Editing a minibinder against a TfoX/Sxy family protein

The target, a TfoX/Sxy family protein from Flavobacterium frigidarium, possibly a single domain of it: MPYNELLSIRITTILLENNCSFKEKKMFGGITFMINDKMCIGAMQDVIMLRVLPEFYDALLEENDVRPMDFIGRITAGFVYIDAEGFKAERQLKRWVAHGLDFA

The starting binder, 84 residues long: NNNEKRTLKETLKVGGFIVDVIMTQTSETEAKLFVKSVRRYAEGSVFESEDDVKAFMSFLVDLFEIIYNLKITIKVEGYEDVLQ

Predicted structure:
């Protein structure tokens, strides 16, 4: 299965540290973390797919490692990809996870 | 009245599946999304339960609602061959 298994373990650890109830689903070529029955964080092969609150979306897109997600050739507001450079450090990853938790 | 309805037919490659959908706009603010069939695209792609199907379809609804700015009601058929 072509997904980043280590990244999924790192995300799981952070979610457990936050006492978060979640379900893992194998979707979209990766592992998605369902919180309150919504996809919030996905560990793909080389990127994180992340759902964020509308008020943070535009500001996050200004960051170097953040790209808009598109579906069927159209931008999906509220969804971003985080490139690998943007989650090398654990504190960076915790920041992204916190955004997904705030969305949920 | 055909001029007041917009119908979109798409074949999506998403999440290791090929998904055939028809979306029909039913008002200025609402649409129906019909999933007509779901087939495996990537080897090993399968839904492990009906709950997994529901999660996948709920995500598709979210994406379509965002893209088209419409409230979407979904009906799902044709996934039996990809349900474990």
């Amino acid at each position: 299965m072509p997904y980043n298994e280590l990244l999924s373990i790192r995300i799981t650890t952070i979610l457990l540290e936050n006492n978060c109830s979640f379900k893992e689903k194998k979707m979209f070529g990766g592992i998605t973390f369902m919180i309150n029955d919504k996809m919030c964080i996905g560990a793909m092969q080389d990127v994180i797919m992340l759902r964020v609150l509308p008020e943070f979306y535009d500001a996050l897109l200004e960051e170097n490692d953040v790209r808009p997600m598109d579906f069927i050739g159209r931008i999906t507001a509220g969804f971003v990809y985080i490139d690998a450079e943007g989650f090398k450090a654990e504190r960076q990853l915790k920041r992204w996870v916190a955004h997904g938790l705030d969305f949920a | 009245n055909n001029n007041e309805k917009r119908t979109l037919k798409e074949t999506l490659k998403v999440g290791g599946f090929i998904v055939d959908v028809i979306m029909t706009q039913t008002s200025e603010t609402e649409a129906k999304l019909f999933v007509k069939s779901v087939r495996r695209y990537a080897e090993g792609s399968v839904f492990e339960s009906e709950d997994d199907v529901k999660a996948f379809m709920s995500f598709l609804v979210d994406l379509f609602e965002i893209i088209y700015n419409l409230k979407i009601t979904i009906k799902v058929e044709g996934y039996e061959d990809v349900l474990q």

The target site combines hydrophobic strand residues (Met27, Met34, Met39, Met49, Phe79), hydrophobic loop residues (Phe28, Met69, Phe71, Ile72) and positive charges (Lys23, Lys25, Lys38, Arg51, Arg74). The binder initially meets it mainly through helix 2. All structures and effects on binding here come from computed models, not measurements. Each mutant is built on and compared with the baseline, the best design so far, and every edit is to the binder.

1. Problem: What is the expected affinity change for Leu33Glu, in helix 1? Solution: A large increase, and this becomes the baseline. Neither side chain steadily touches the target. However, binder Tyr41 now packs on target Phe28 and Phe71, which binder Val14 leaves, and binder Gly44 gains a backbone hydrogen bond with target Phe28. The benefit seems indirect, perhaps from a rearrangement that presents helix 1 to the site.

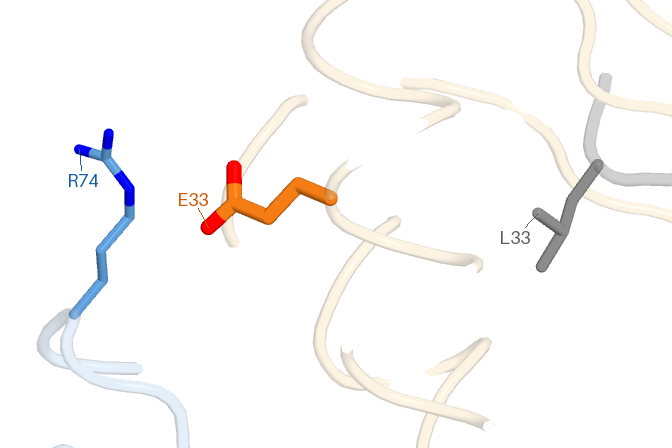
Leu33Glu near target Arg74, with the earlier binder superimposed on the new pose, the old side chain gray, the new one orange and target residues blue. These views use one predicted model apiece and draw its polar contacts as dashes; the text follows the consensus of the predictions, so the two can differ.

2. Problem: Is the Tyr41Phe, Ala55Glu, Leu63Glu mutant predicted to bind more tightly or more loosely? Solution: Far more loosely, with no reliable pose. In the baseline, binder Tyr41 hydrogen-bonds to the backbone of target Phe71, Ala55 touches target Lys25, Met27 and Met34, and Leu63 lies against target Met69, Ile72, Thr76 and Phe79. Placing charges on these largely hydrophobic surfaces is plausibly costly, though no edit is isolated.

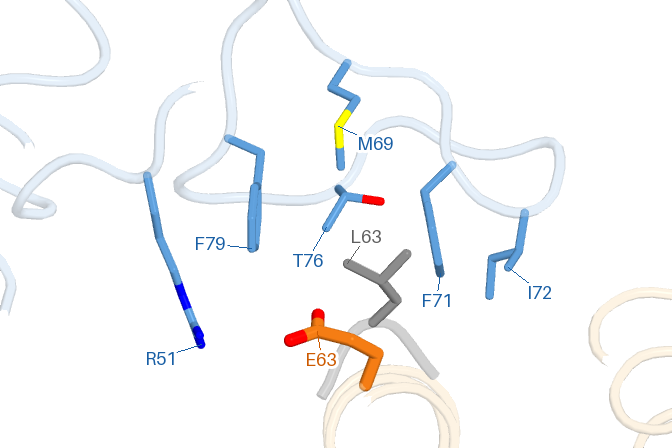
Leu63Glu with target Met69, Phe71, Ile72, Thr76 and Phe79.

3. Problem: Determine whether Leu63Val, in helix 2, retains, exceeds or falls short of the baseline's predicted binding. Solution: It retains it, and the baseline stays. The shorter valine keeps target Ile72 and Thr76 but loses Met69 and Phe79. Leucine's extra reach appears dispensable.

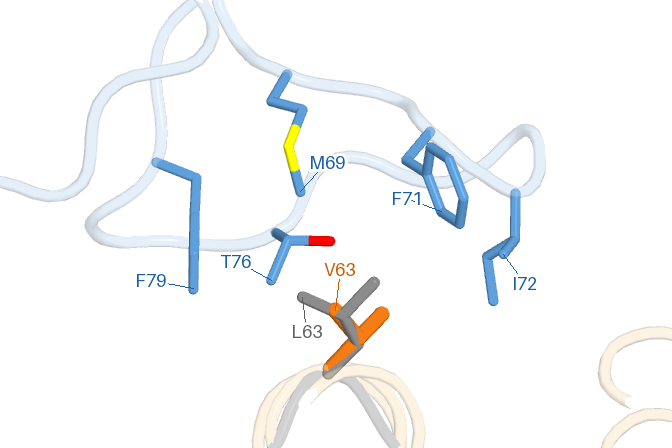
Leu63Val with target Met69, Ile72, Thr76 and Phe79.

4. Problem: Is Ser45Ala with Phe59Ile a predicted upgrade? Solution: No, a downgrade. Binder Ser45, in a loop, loses its hydrogen bond to the backbone of target Phe28, and neighbouring Gly44 loses its backbone bonds too. Ile59 keeps target Phe28 and Met39 and adds Met27 and Met34, but leaves Met49, Phe71 and Phe79. Either the lost bonds or the missing ring could be responsible.

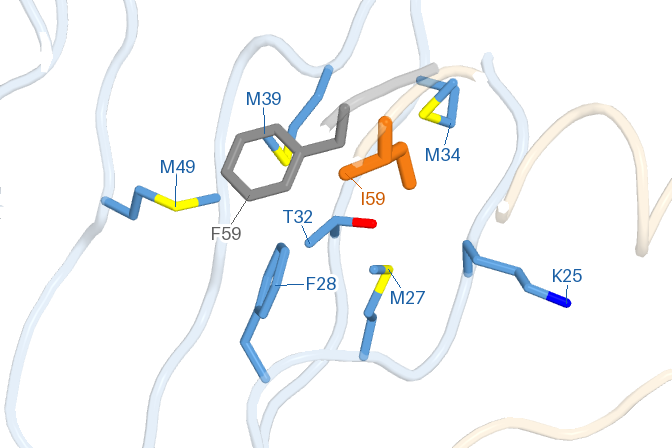
Phe59Ile with target Met27, Phe28, Met34, Met39 and Met49.

5. Problem: Is the Gln25Asn, Tyr41Asp mutant a poorer binder in the model? Solution: No, a better one, and it becomes the baseline. Binder position 25, in a loop, makes no steady contact either way. Asp41 keeps target Phe28 but gives up Phe71 and Ile72, which binder Ser37 and Glu33 respectively take up, while binder Phe47 gains target Met27. Removing the bulky ring may let helix 1 settle differently, but the two edits cannot be separated.

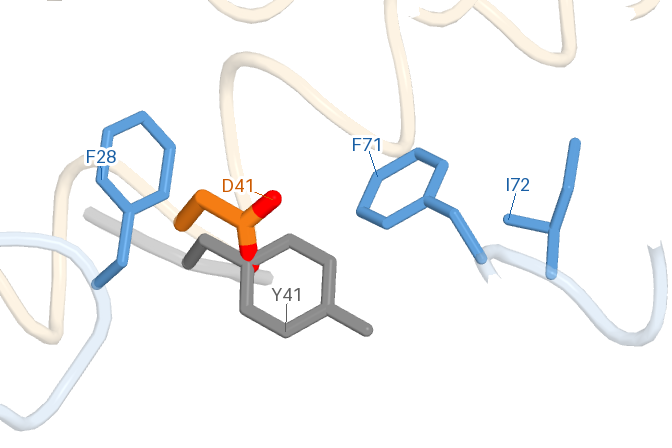
Tyr41Asp with target Phe28, Phe71 and Ile72.

6. Problem: How does Leu63Val alter predicted recognition on this baseline? Solution: It is essentially unchanged, and the edit is not kept. Valine still meets target Phe71, Thr76 and Phe79, losing Met69, while binder Ile67 slips off target Phe71. Again, a smaller hydrophobic side chain seems sufficient.

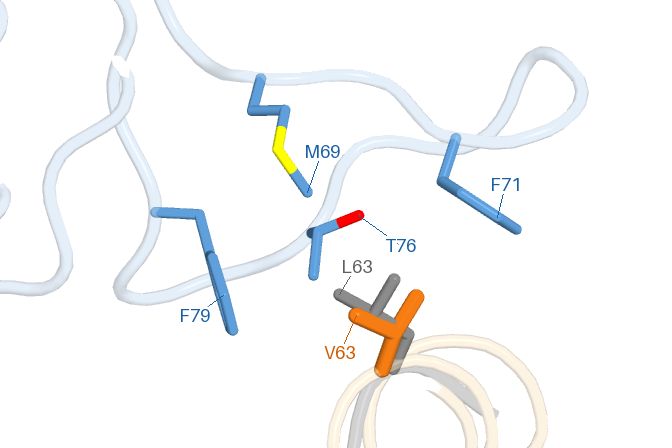
Leu63Val with target Met69, Phe71, Thr76 and Phe79.

7. Problem: What affinity change is expected from Phe56Ala, Leu60Val and Tyr68Gln? Solution: A large decrease, and the complex cannot be modelled with confidence. In the baseline, binder Phe56 covers target Met27 and Phe28, Leu60 bridges target Phe28 and Phe71, and Tyr68 rests on target Ile72 and Arg74. Shrinking all three probably strips too much hydrophobic surface from helix 2.

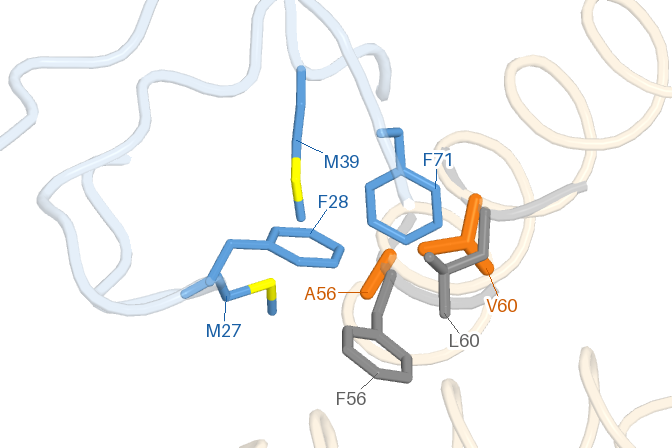
Phe56Ala and Leu60Val, superimposed on the baseline pose, with target Met27, Phe28 and Phe71.

8. Problem: Do Ala55Asn and Phe56Tyr tighten or loosen predicted binding? Solution: They loosen it greatly, leaving no dependable pose. The original binder pair contacts target Met34, Met27 and Phe28. Both edits add bulk and polar groups, which this hydrophobic patch may have no way to accommodate.

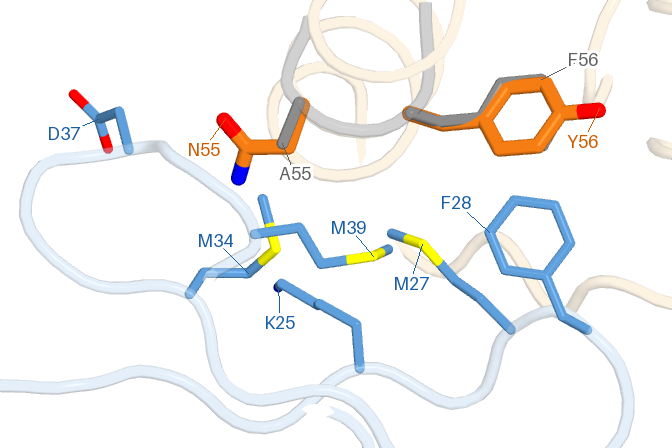
Ala55Asn and Phe56Tyr with target Met27, Phe28 and Met34.

9. Problem: Determine how the Arg40Lys, Phe47Leu, Leu63Val mutant compares with the baseline in predicted binding. Solution: It roughly matches it and is not kept. Lys40 loses arginine's marginal contact with target Phe71 and Ile72, Leu47 only grazes target Met27, and Val63 again loses target Met69. Binder Asp51 replaces Glu48 in a salt bridge with target Lys25, so these small shifts may balance.

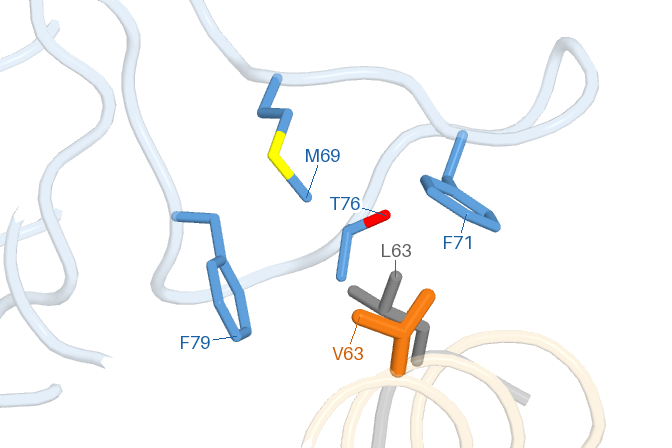
Leu63Val with target Met69, Phe71, Thr76 and Phe79.

10. Problem: Is the Asp52Leu, Phe56Ile, Leu63Phe mutant a predicted upgrade? Solution: No, a severe downgrade with an uncertain pose. Leu52 cannot form the salt bridge to target Lys25, Ile56 offers no ring to target Met27 and Phe28, and Phe63 may crowd target Phe71 and Phe79. Any of these could contribute.

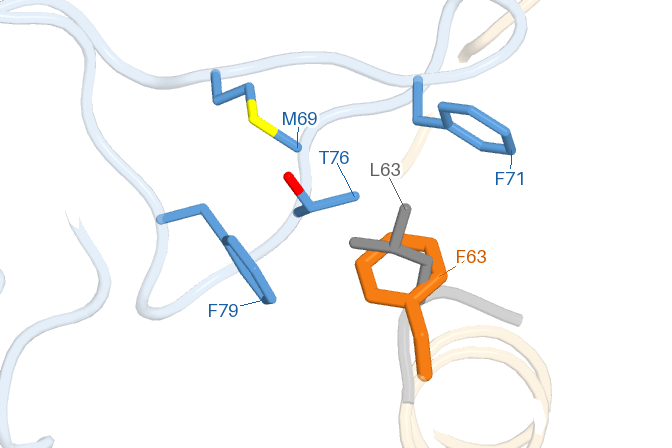
Leu63Phe, superimposed on the baseline pose, with target Met69, Phe71, Thr76 and Phe79.

11. Problem: Is Asp52Trp, in helix 2, expected to give a poorer binder? Solution: Yes, far poorer, and no convincing pose emerges. Binder Asp52 pairs with target Lys25 and touches Met27. This edit alone suffices to upset the model, probably through the lost charge, the added bulk or both.

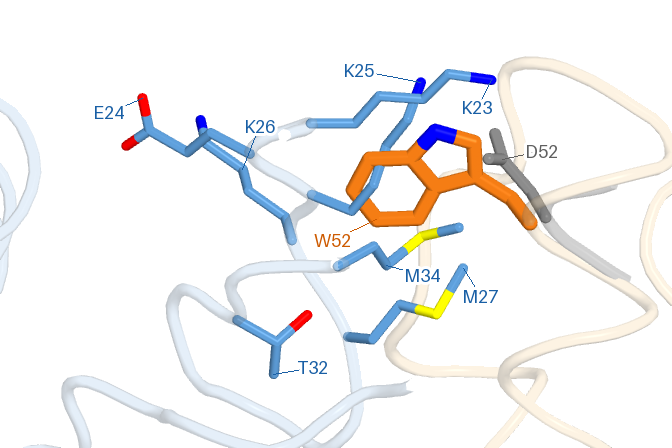
Asp52Trp, superimposed on the baseline pose, with target Lys23, Lys25 and Met27.

12. Problem: How do Ser37Trp and Leu60Tyr alter modelled recognition? Solution: It worsens sharply. Trp37 spans target Phe28 and Phe71, the pair binder Leu60 held, while Tyr60 merely brushes target Met27 and Phe28. Binder Asp41 and Ser45 find new hydrogen bonds, but Gly44 loses its backbone bonds to target Phe28 and Gly29. The larger rings seem to displace a better arrangement.

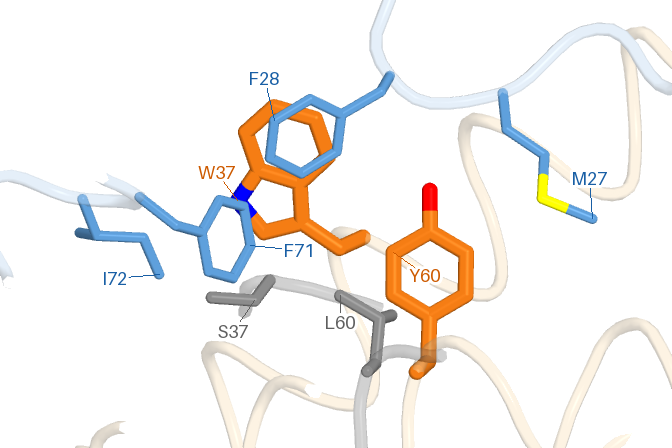
Ser37Trp and Leu60Tyr with target Met27, Phe28 and Phe71.

13. Problem: What is the expected affinity change for Asp52Asn, Ile66Val and Tyr68Val? Solution: A steep fall, without a trustworthy pose. Asparagine keeps aspartate's size but lacks the charge that pairs with target Lys25. The valines shorten side chains that reached target Thr76 and Phe79 (binder 66) and Ile72 and Arg74 (binder 68). The result fits a need for charge at 52 without proving it.

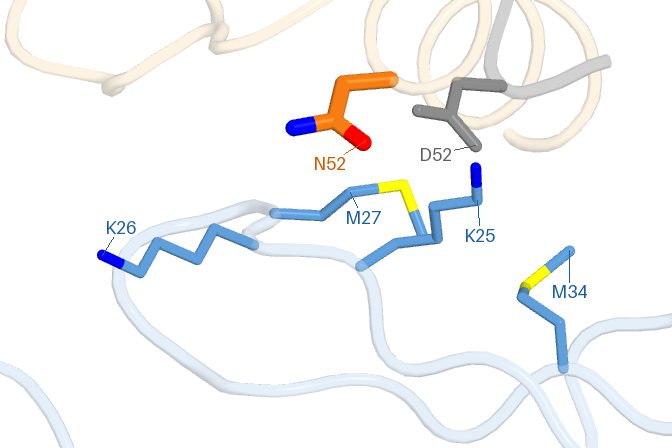
Asp52Asn with target Lys25, Met27 and Met34.

14. Problem: Is the Glu33Met, Phe56Leu mutant predicted to bind more tightly or more loosely? Solution: Much more loosely, and its placement is uncertain. Binder Glu33, which touches target Ile72, becomes hydrophobic again, possibly undoing the first gain. Leu56 also lacks the ring that lay on target Met27 and Phe28. Either could explain the loss.

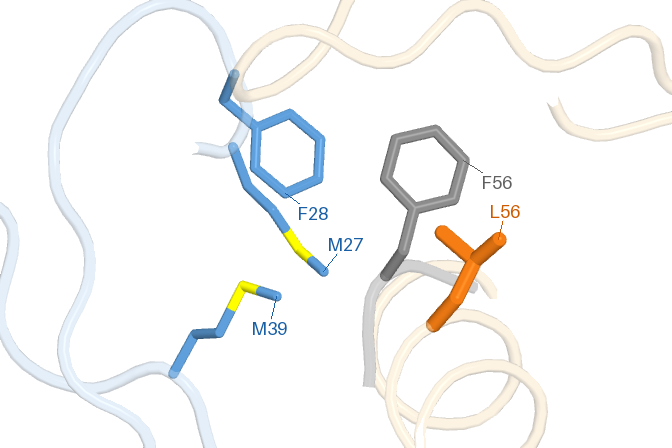
Phe56Leu, superimposed on the baseline pose, with target Met27, Phe28 and Met39.

15. Problem: Determine whether Leu60Arg, in helix 2, retains, exceeds or falls short of the baseline's computed binding. Solution: It falls far short. Arginine still contacts target Phe28 and Phe71, but binder Phe47 leaves target Met27 and binder Glu48 loses its salt bridge with target Lys25. Burying a charge between the two rings is the likely cost, even with the same neighbours.

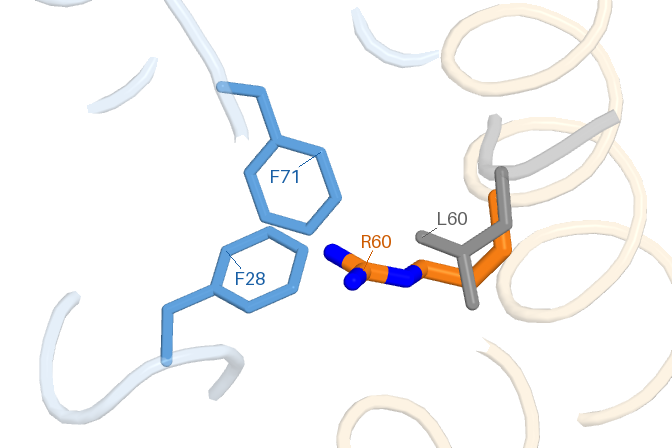
Leu60Arg with target Phe28 and Phe71.

16. Problem: Is the Gly44Asn, Phe47Leu, Tyr68Phe mutant a predicted upgrade? Solution: Yes, and it becomes the baseline. Asn44, in helix 1, keeps the backbone bonds to target Phe28 and Gly29 and adds packing on Phe28. Phe68 keeps target Ile72 and Arg74 without the hydroxyl. Leu47 only skims target Met27, and binder Asp51 takes over from Glu48 at target Lys25, as in mutant 9. The added packing may help, but no edit can take sole credit.

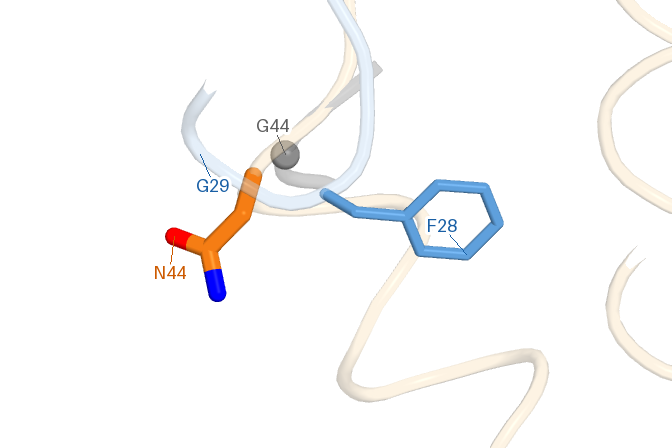
Gly44Asn with target Phe28 and Gly29.

17. Problem: Is the Asn44Leu, Ile67Asn mutant a poorer binder in the model? Solution: Yes, poorer. Leu44 preserves asparagine's contacts. Asn67 gains a hydrogen bond to target Thr76 but leaves Phe71, while binder Ser37 loses target Phe71 and binder Leu63 loses target Thr76. The new bond may not repay the lost packing, though the edit at 67 is not isolated.

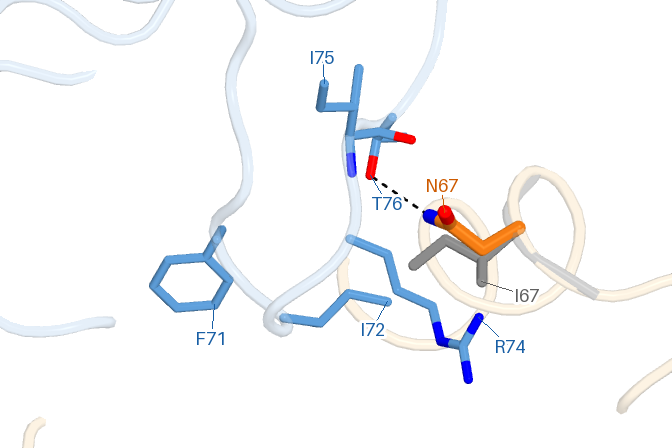
Ile67Asn with target Phe71, Ile72, Arg74 and Thr76.

18. Problem: How do Glu33Met and Asn44Gln alter predicted recognition? Solution: It worsens greatly. Met33 leaves target Ile72, and Gln44 leaves target Phe28 and Gly29. Binder Ser37, Asp41 and Ser45 also lose contacts, while Val14 returns to target Phe71. This resembles the starting design, which also had a hydrophobic residue at 33, suggesting that position governs how helix 1 engages. Gln44 may contribute too.

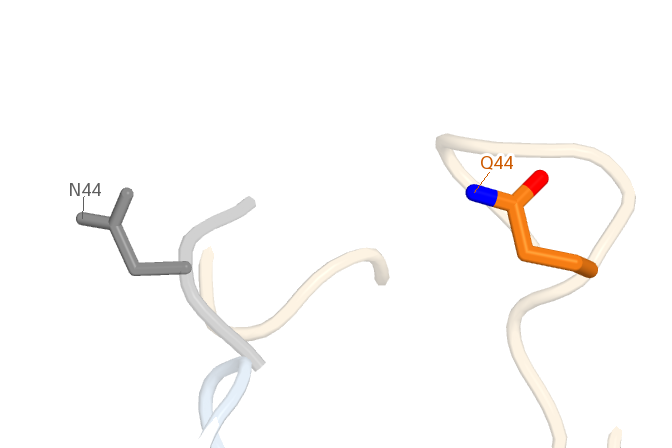
Asn44Gln, with the earlier binder superimposed on the new pose.

19. Problem: What affinity change is expected from Ala55Gly, Phe59Met and Phe64Leu? Solution: A large decrease. Gly55 loses target Lys25 and scarcely reaches Met34, and Leu64 keeps target Phe71 but loses Ile72. Met59 retains all of phenylalanine's partners, so its contacts do not explain the drop. Thinner packing and a glycine that destabilises helix 2 are plausible causes.

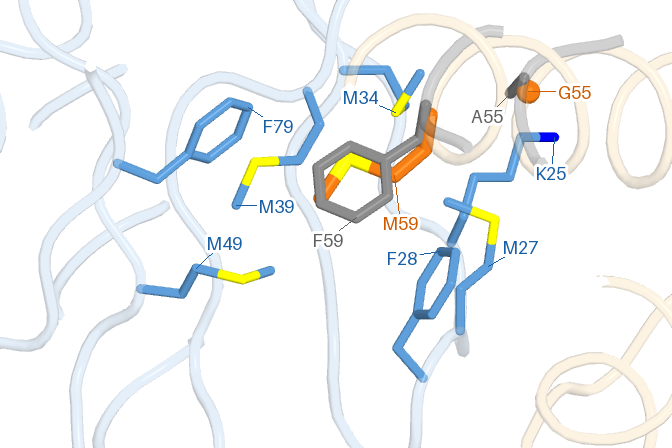
Ala55Gly and Phe59Met with target Lys25, Phe28, Met34, Met39, Met49 and Phe79.

The best design is mutant 16, carrying Gln25Asn, Leu33Glu, Tyr41Asp, Gly44Asn, Phe47Leu and Tyr68Phe. Its interface is modelled confidently, and its predicted binding far exceeds that of the start.

Final sequence: NNNEKRTLKETLKVGGFIVDVIMTNTSETEAKEFVKSVRRDAENSVLESEDDVKAFMSFLVDLFEIIFNLKITIKVEGYEDVLQ

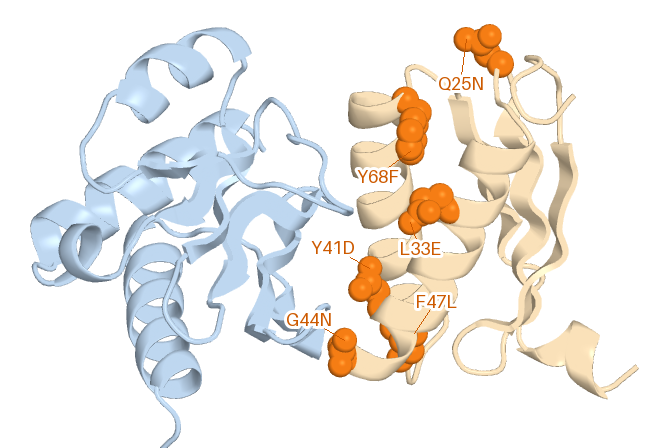
The final complex, with the target pale blue, the binder pale orange and side chains that differ from the start as orange spheres.

The predictions favor a hydrophobic face on helix 2. Binder Phe56 covers target Met27 and Phe28, Phe59 reaches target Phe28, Met39, Met49 and Phe79, and Leu60 bridges target Phe28 and Phe71. Binder positions 63, 64 and 66 to 68 extend this face along the target's Met69 to Phe79 stretch, with leucine or valine serving at 63 and phenylalanine at 68. Alanine suits 55.

They also favor acids beside that face: binder Asp51 and Asp52 at target Lys25, and Asp62, never varied, at target Lys38 and Arg51. In helix 1 they favor Glu33, apparently for an indirect effect, with Asp41 and Asn44 against target Phe28 and backbone bonds from binder 44 to target Phe28 and Gly29.

The clearest things to avoid, each shown by a single edit, are leucine at binder 33, tryptophan at 52 and arginine at 60. Every mutant that replaces Ala55, Phe56 or Phe59 also fares worse in the models, although always alongside other edits.